Substitutions in a minibinder against a cytosine deaminase-like protein

The target is a single-stranded DNA cytosine deaminase-like protein from Syngnathinae, possibly a single domain of it. The site comprises an N-terminal helix, the loop that follows it and a loop near the C-terminus. All structures and binding effects are computed rather than measured.

Target: MAHQSVPLSKDQFLFHYDNLLLAKGRKATYLCYEVKRENSPDLTGFFKNDPVDHAEIKLKSFMEKLPPGCYTITCYLSWSPCADCCNKLVDFIRLAENMKLCIFVSRLYYWDNMENKNGLQALGDAGVELKVMHKEEFEHCWLTFVDHQQGEFPAWDDLDHNS

Starting binder: QRLRISFYEIRQRFGGTSRALHEFLDQHSHLFEIDEDEGMLDFYLDEEEIQRLIEEFREYLRQ

Computed backbone of the complex, before any changes:
Amino acid sequence: MAHQSVPLSKDQFLFHYDNLLLAKGRKATYLCYEVKRENSPDLTGFFKNDPVDHAEIKLKSFMEKLPPGCYTITCYLSWSPCADCCNKLVDFIRLAENMKLCIFVSRLYYWDNMENKNGLQALGDAGVELKVMHKEEFEHCWLTFVDHQQGEFPAWDDLDHNS
Amino acid sequence: QRLRISFYEIRQRFGGTSRALHEFLDQHSHLFEIDEDEGMLDFYLDEEEIQRLIEEFREYLRQ
């Protein structure tokens, strides 16, 4: 049975997926996901951090509950995962031979931290595709996850450069 | 009086490049708080003061 979550508002998306830094924050991580399975409608939705679980861990728990089958899961994160989340995703993916995971990120979270770099490398070593979002990924997210009030995606300047 | 303005509306009203706007907001961070859950800024300003801030931003762009 396909489940559709409530879409992001345009205000939520445009604030949190902006790929520039703002001193007062963008502190939460948002994770938009697409789950594809042969002969089934795509499942789409999003998670965000709460005090107990990061969005990535919520995704992992969601993936663990999927019915048997082969899945391709694509995620669009507002921040790249921290080292701990990377390691937990690696452990899951190595045991889940029936799933492909691809991750796009808007902003790199403390990428100069060695533990975070090692986590991102471990994701790649486990076969998880990890890429930075460019204009086409932002446009895709707008069309797929955002409440369309019939507005066009209001691309900001330098999307590809800021990446 | 305080004004609550979405980040999307700020981009529309202020104009300029995204980078210039981010820099300007950071320089004036004492004038607002952020409601991240809703993508909103809560300014400690009324509408007339917001209009003056927009004029300051336009002058900032000329530098």

Each variant is compared with the parent sequence, the best design up to that point. All substitutions are in the 63-residue binder.

1. With H to F at position 22 and I to L at position 34, predicted affinity falls sharply. Binder H22, in helix 2, hydrogen-bonds to target D18 and R26, whereas phenylalanine offers only packing, against target F15, L20 and L22. Binder L34 keeps target F15 but exchanges K24 for G25. The lost polar contacts may contribute.

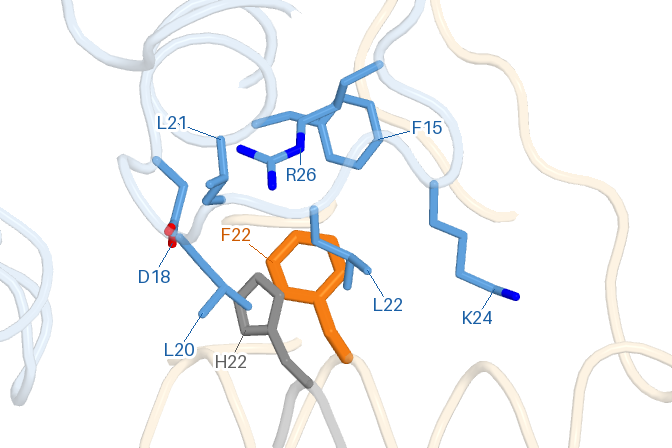
H to F at position 22 near target D18, L20 and R26, with the old side chain gray, the new one orange and target residues blue. Only one of the repeated predictions is pictured each time, with dashes for its possible hydrogen bonds; the text follows the consensus of the predictions, so the two can differ.

2. When L to A at position 25 and E to W at position 36 are modeled, the complex is strongly destabilized and has no reliable binding geometry. Binder L25 only grazes the target, but loop residue E36 hydrogen-bonds to the backbone of target K27 and A28. Tryptophan probably cannot replace this carboxylate, and the alanine may also weaken the fold.

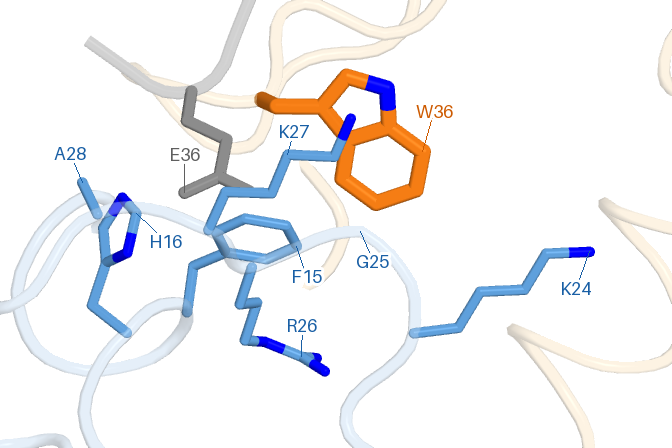
E to W at position 36 near target F15, K27 and A28.

3. Incorporating S to R at position 18, E to R at position 38 and L to F at position 41 is expected to boost affinity. Binder R18, in helix 2, adds a salt bridge to target D18 and a hydrogen bond to N19. Binder F41, in strand 3, gains packing on target F15, while position 38 remains peripheral. Both new contact sites are plausible contributors, and this variant becomes the parent sequence.

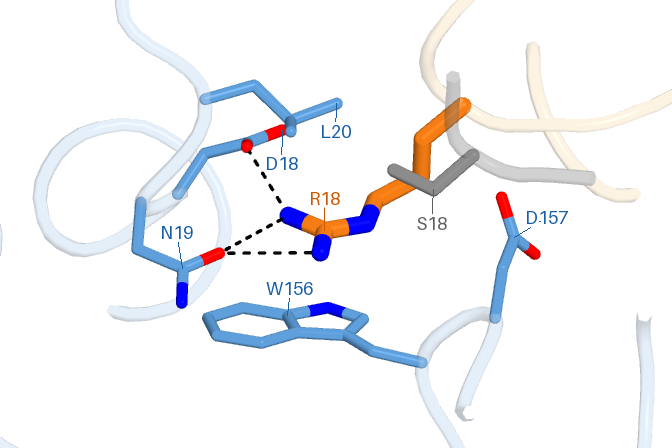
S to R at position 18 near target D18, N19 and D157.

4. The variant with R to K at position 18 and I to V at position 34 is predicted to bind less strongly. Lysine keeps the bonds to target D18 and N19 but loses W156 and D157, while valine still packs on target F15. Positive charge alone appears insufficient to preserve the parent's contacts.

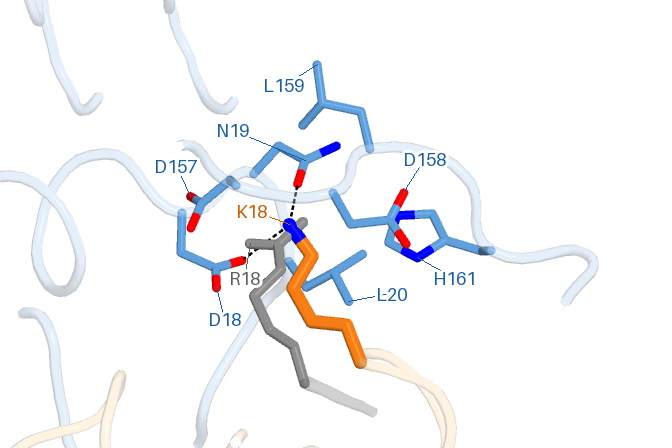
R to K at position 18 near target D18, N19 and D157.

5. With R to D at position 18 and E to P at position 36, the binder is predicted to hold the target far more loosely, in no dependable orientation. Aspartate places a negative charge where arginine met target D18 and D157, and proline removes the carboxylate and constrains the loop. Either could be responsible.

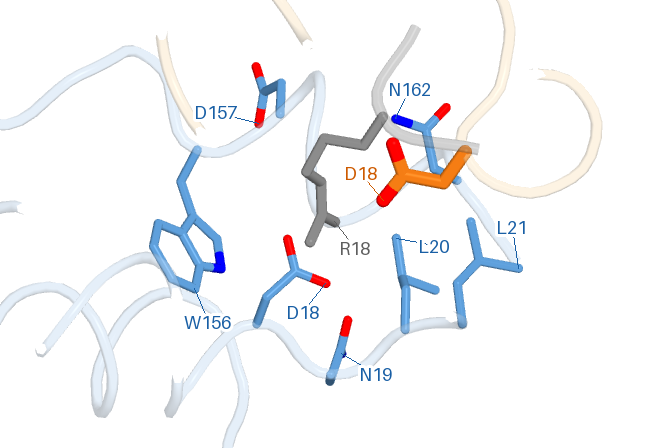
R to D at position 18 near target D18 and D157.

6. Modeling places F to M at position 7 with H to W at position 22 below the parent sequence. Methionine, in helix 1, gains packing on target L14 and F15. Tryptophan also reaches F15 but gives up histidine's hydrogen bond to target D18 and its packing on L20. The added nonpolar contact apparently does not compensate.

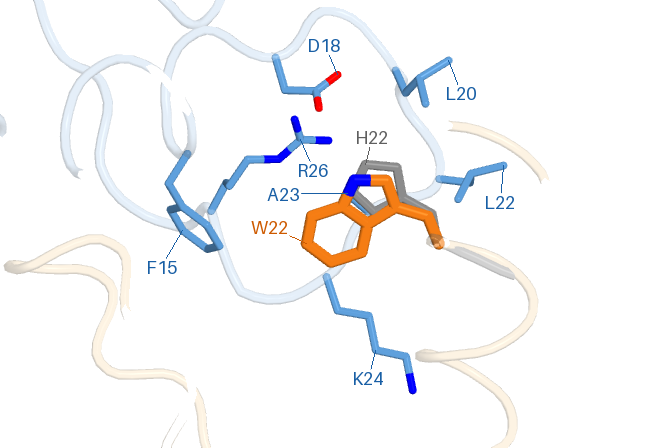
H to W at position 22 near target F15, D18 and L20.

7. With S to F at position 6, R to L at position 18 and E to A at position 36, predicted affinity drops steeply, and the binder cannot be placed reliably. The parent's residues contact target D11, D18 and the K27 backbone, respectively. All three replacements are nonpolar, and their effects cannot be separated.

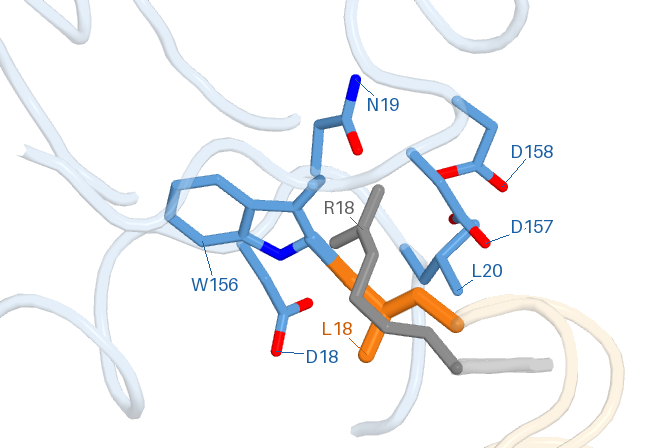
R to L at position 18 near target D18, W156 and D157.

8. When D to F at position 37, R to P at position 38 and G to A at position 39 are modeled, the complex is destabilized. Binder D37 forms a salt bridge with target K48 and a backbone hydrogen bond to Q12. Phenylalanine trades both for packing on target A28, Y30 and K48, which may be a poor exchange. Alanine adds contact with target D11 and F15, and proline stays peripheral.

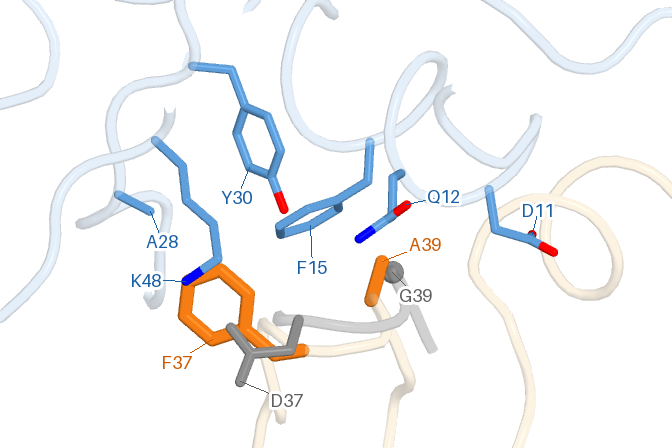
D to F at position 37 and G to A at position 39 near target D11, F15, Y30 and K48.

9. Incorporating R to I at position 18 and H to F at position 22 is expected to reduce affinity greatly. Isoleucine still packs on target D18 and W156, and phenylalanine on L20 and L22, but every polar bond from these two positions disappears. Target D18 is left without either partner, which probably costs more than packing returns.

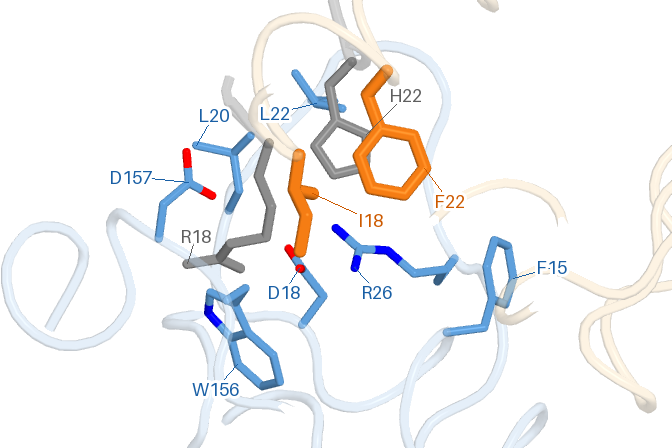
R to I at position 18 and H to F at position 22 near target D18, L20 and W156.

10. The variant with T to P at position 17 and R to S at position 18 is predicted to bind more strongly. Serine gives up the salt bridge to target D18 but hydrogen-bonds to D157 through both backbone and side chain. Proline, like threonine, hardly contacts the target, though it may stabilize the start of helix 2. The contacts do not clearly explain the gain. Both substitutions enter the parent sequence.

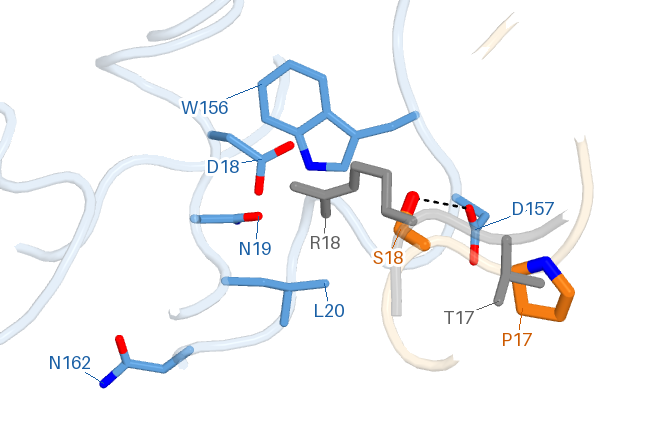
R to S at position 18 and T to P at position 17 near target D18, W156 and D157.

11. With S to Y at position 6 and D to T at position 37, the binder is predicted to bind far more loosely, with no trustworthy placement. Tyrosine may crowd target D11, which the serine packs against, and neutral threonine cannot keep the salt bridge to target K48.

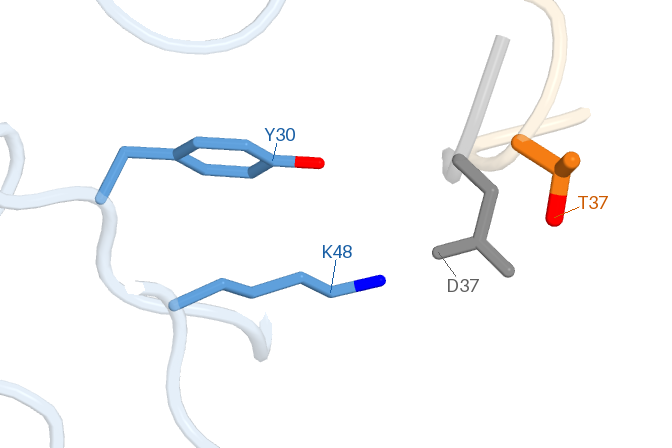
D to T at position 37 near target Y30 and K48.

12. Modeling places E to L at position 36 with F to L at position 41 far below the parent sequence. Binder L36 keeps its backbone bond to target H16 but cannot hydrogen-bond to the backbone of K27 and A28. Binder L41 nearly loses contact with target F15. Both losses may matter.

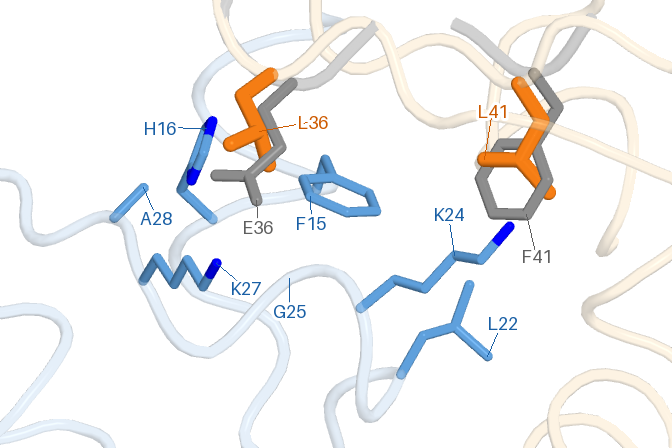
E to L at position 36 and F to L at position 41 near target F15, H16 and K27.

13. With H to N at position 22, D to E at position 26 and R to D at position 38, predicted affinity decreases sharply. Asparagine loses histidine's bond to target D18 and most of its packing on L20 and L22, suggesting that polarity alone is inadequate here. Binder E26 retains target A23 but not L22. Binder D38 remains peripheral, although its charge lies near acidic target D11.

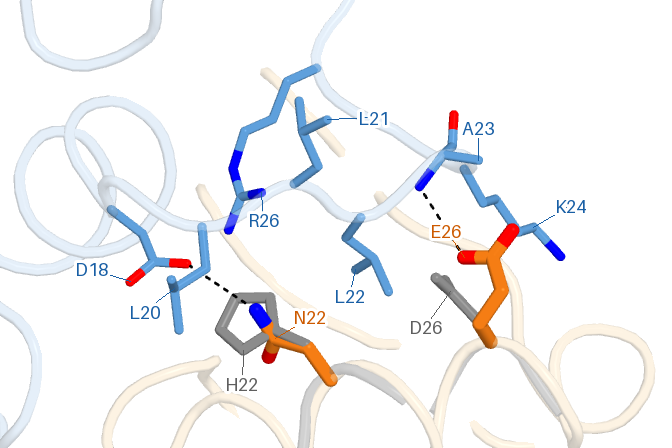
H to N at position 22 and D to E at position 26 near target D18, L22 and A23.

14. When F to D at position 32 and E to I at position 36 are modeled, the complex is greatly destabilized and its geometry is uncertain. Binder F32, in strand 2, packs on target K24 and hydrogen-bonds to it through the backbone. Aspartate removes the ring, while isoleucine has no polar group for the target's K27 and A28 backbone.

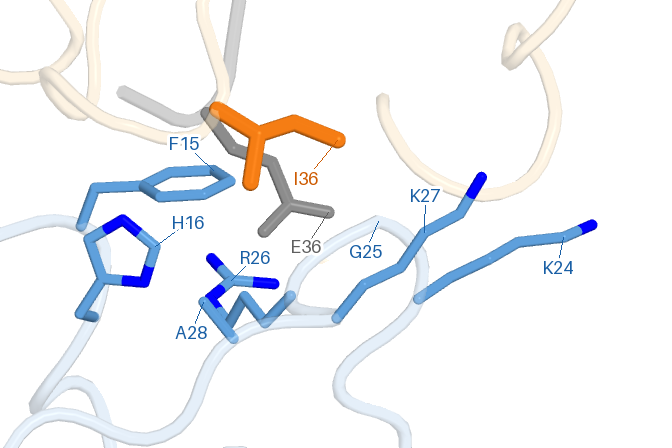
E to I at position 36 near target K24, K27 and A28.

15. Incorporating F to M at position 32 and E to Q at position 36 is expected to lower affinity substantially. Methionine keeps the backbone bond to target K24 but not the packing. Glutamine bonds to the backbone of target G25 and K27 instead of K27 and A28, and packs less widely. The loop may need the carboxylate itself, although neither substitution is tested alone.

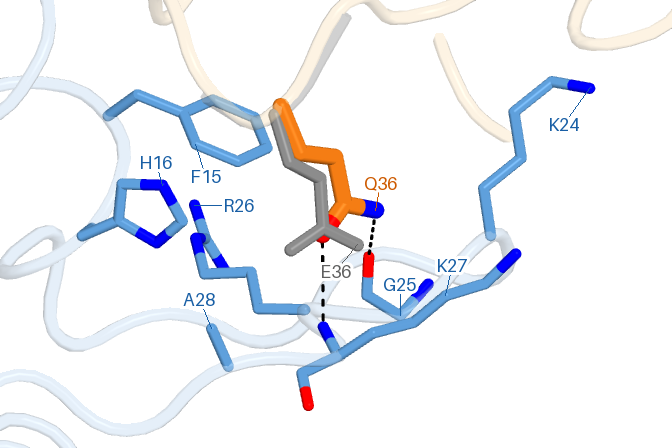
E to Q at position 36 near target G25, K27 and A28.

16. The variant with F to Y at position 7 and S to N at position 18 is expected to bind more strongly. Tyrosine keeps the packing on target F15, adds L14, and hydrogen-bonds to D18 and R26 through its hydroxyl and to D11 through its backbone. Asparagine bonds to target D18, packs on L20 and W156, and retains the backbone bond to D157. Both appear to add polar contacts while preserving packing, and both are kept.

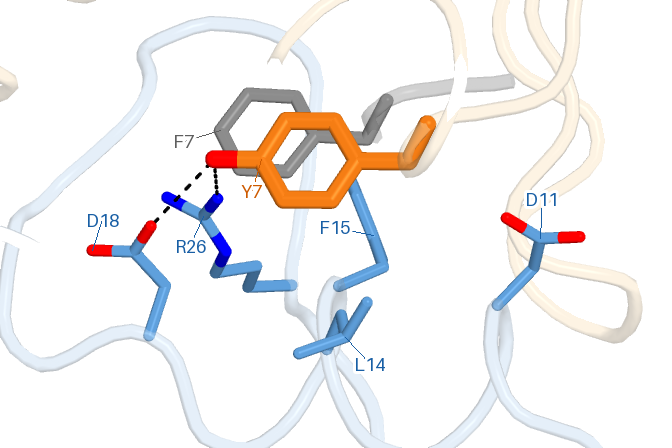
F to Y at position 7 near target L14, F15, D18 and R26.

Variant 16 is the best design overall, with a confidently modeled interface and predicted binding far stronger than that of the start. It differs from the start by Y7, P17, N18, R38 and F41.

Final binder: QRLRISYYEIRQRFGGPNRALHEFLDQHSHLFEIDEDRGMFDFYLDEEEIQRLIEEFREYLRQ

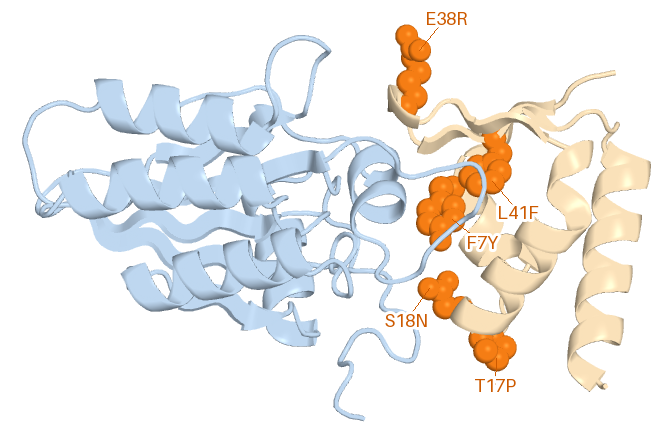
The final complex, with the target pale blue, the binder pale orange and side chains that differ from the start as orange spheres.

The predictions favor nonpolar packing on target F15, supplied by binder Y7, I34 and F41, together with hydrogen-bonding partners for target D18 and R26. Tyrosine at binder position 7 serves both roles. Position 18 appears to suit a neutral or basic polar residue that keeps the backbone bond to target D157, as serine, arginine and asparagine do. Position 22 favors histidine, which combines hydrogen bonding with packing on target L20 and L22.

The favored designs also keep binder E36 against the target backbone around K27, binder D37 paired with target K48, binder F32 alongside target K24, and a small serine at position 6 beside target D11. Every variant that replaces E36 is predicted to bind far more weakly. Because substitutions are always made in combination, these preferences remain inferences. The predictions chiefly disfavor exchanging polar interface residues for purely hydrophobic ones, and also argue against acid at position 18 and bulk at position 6.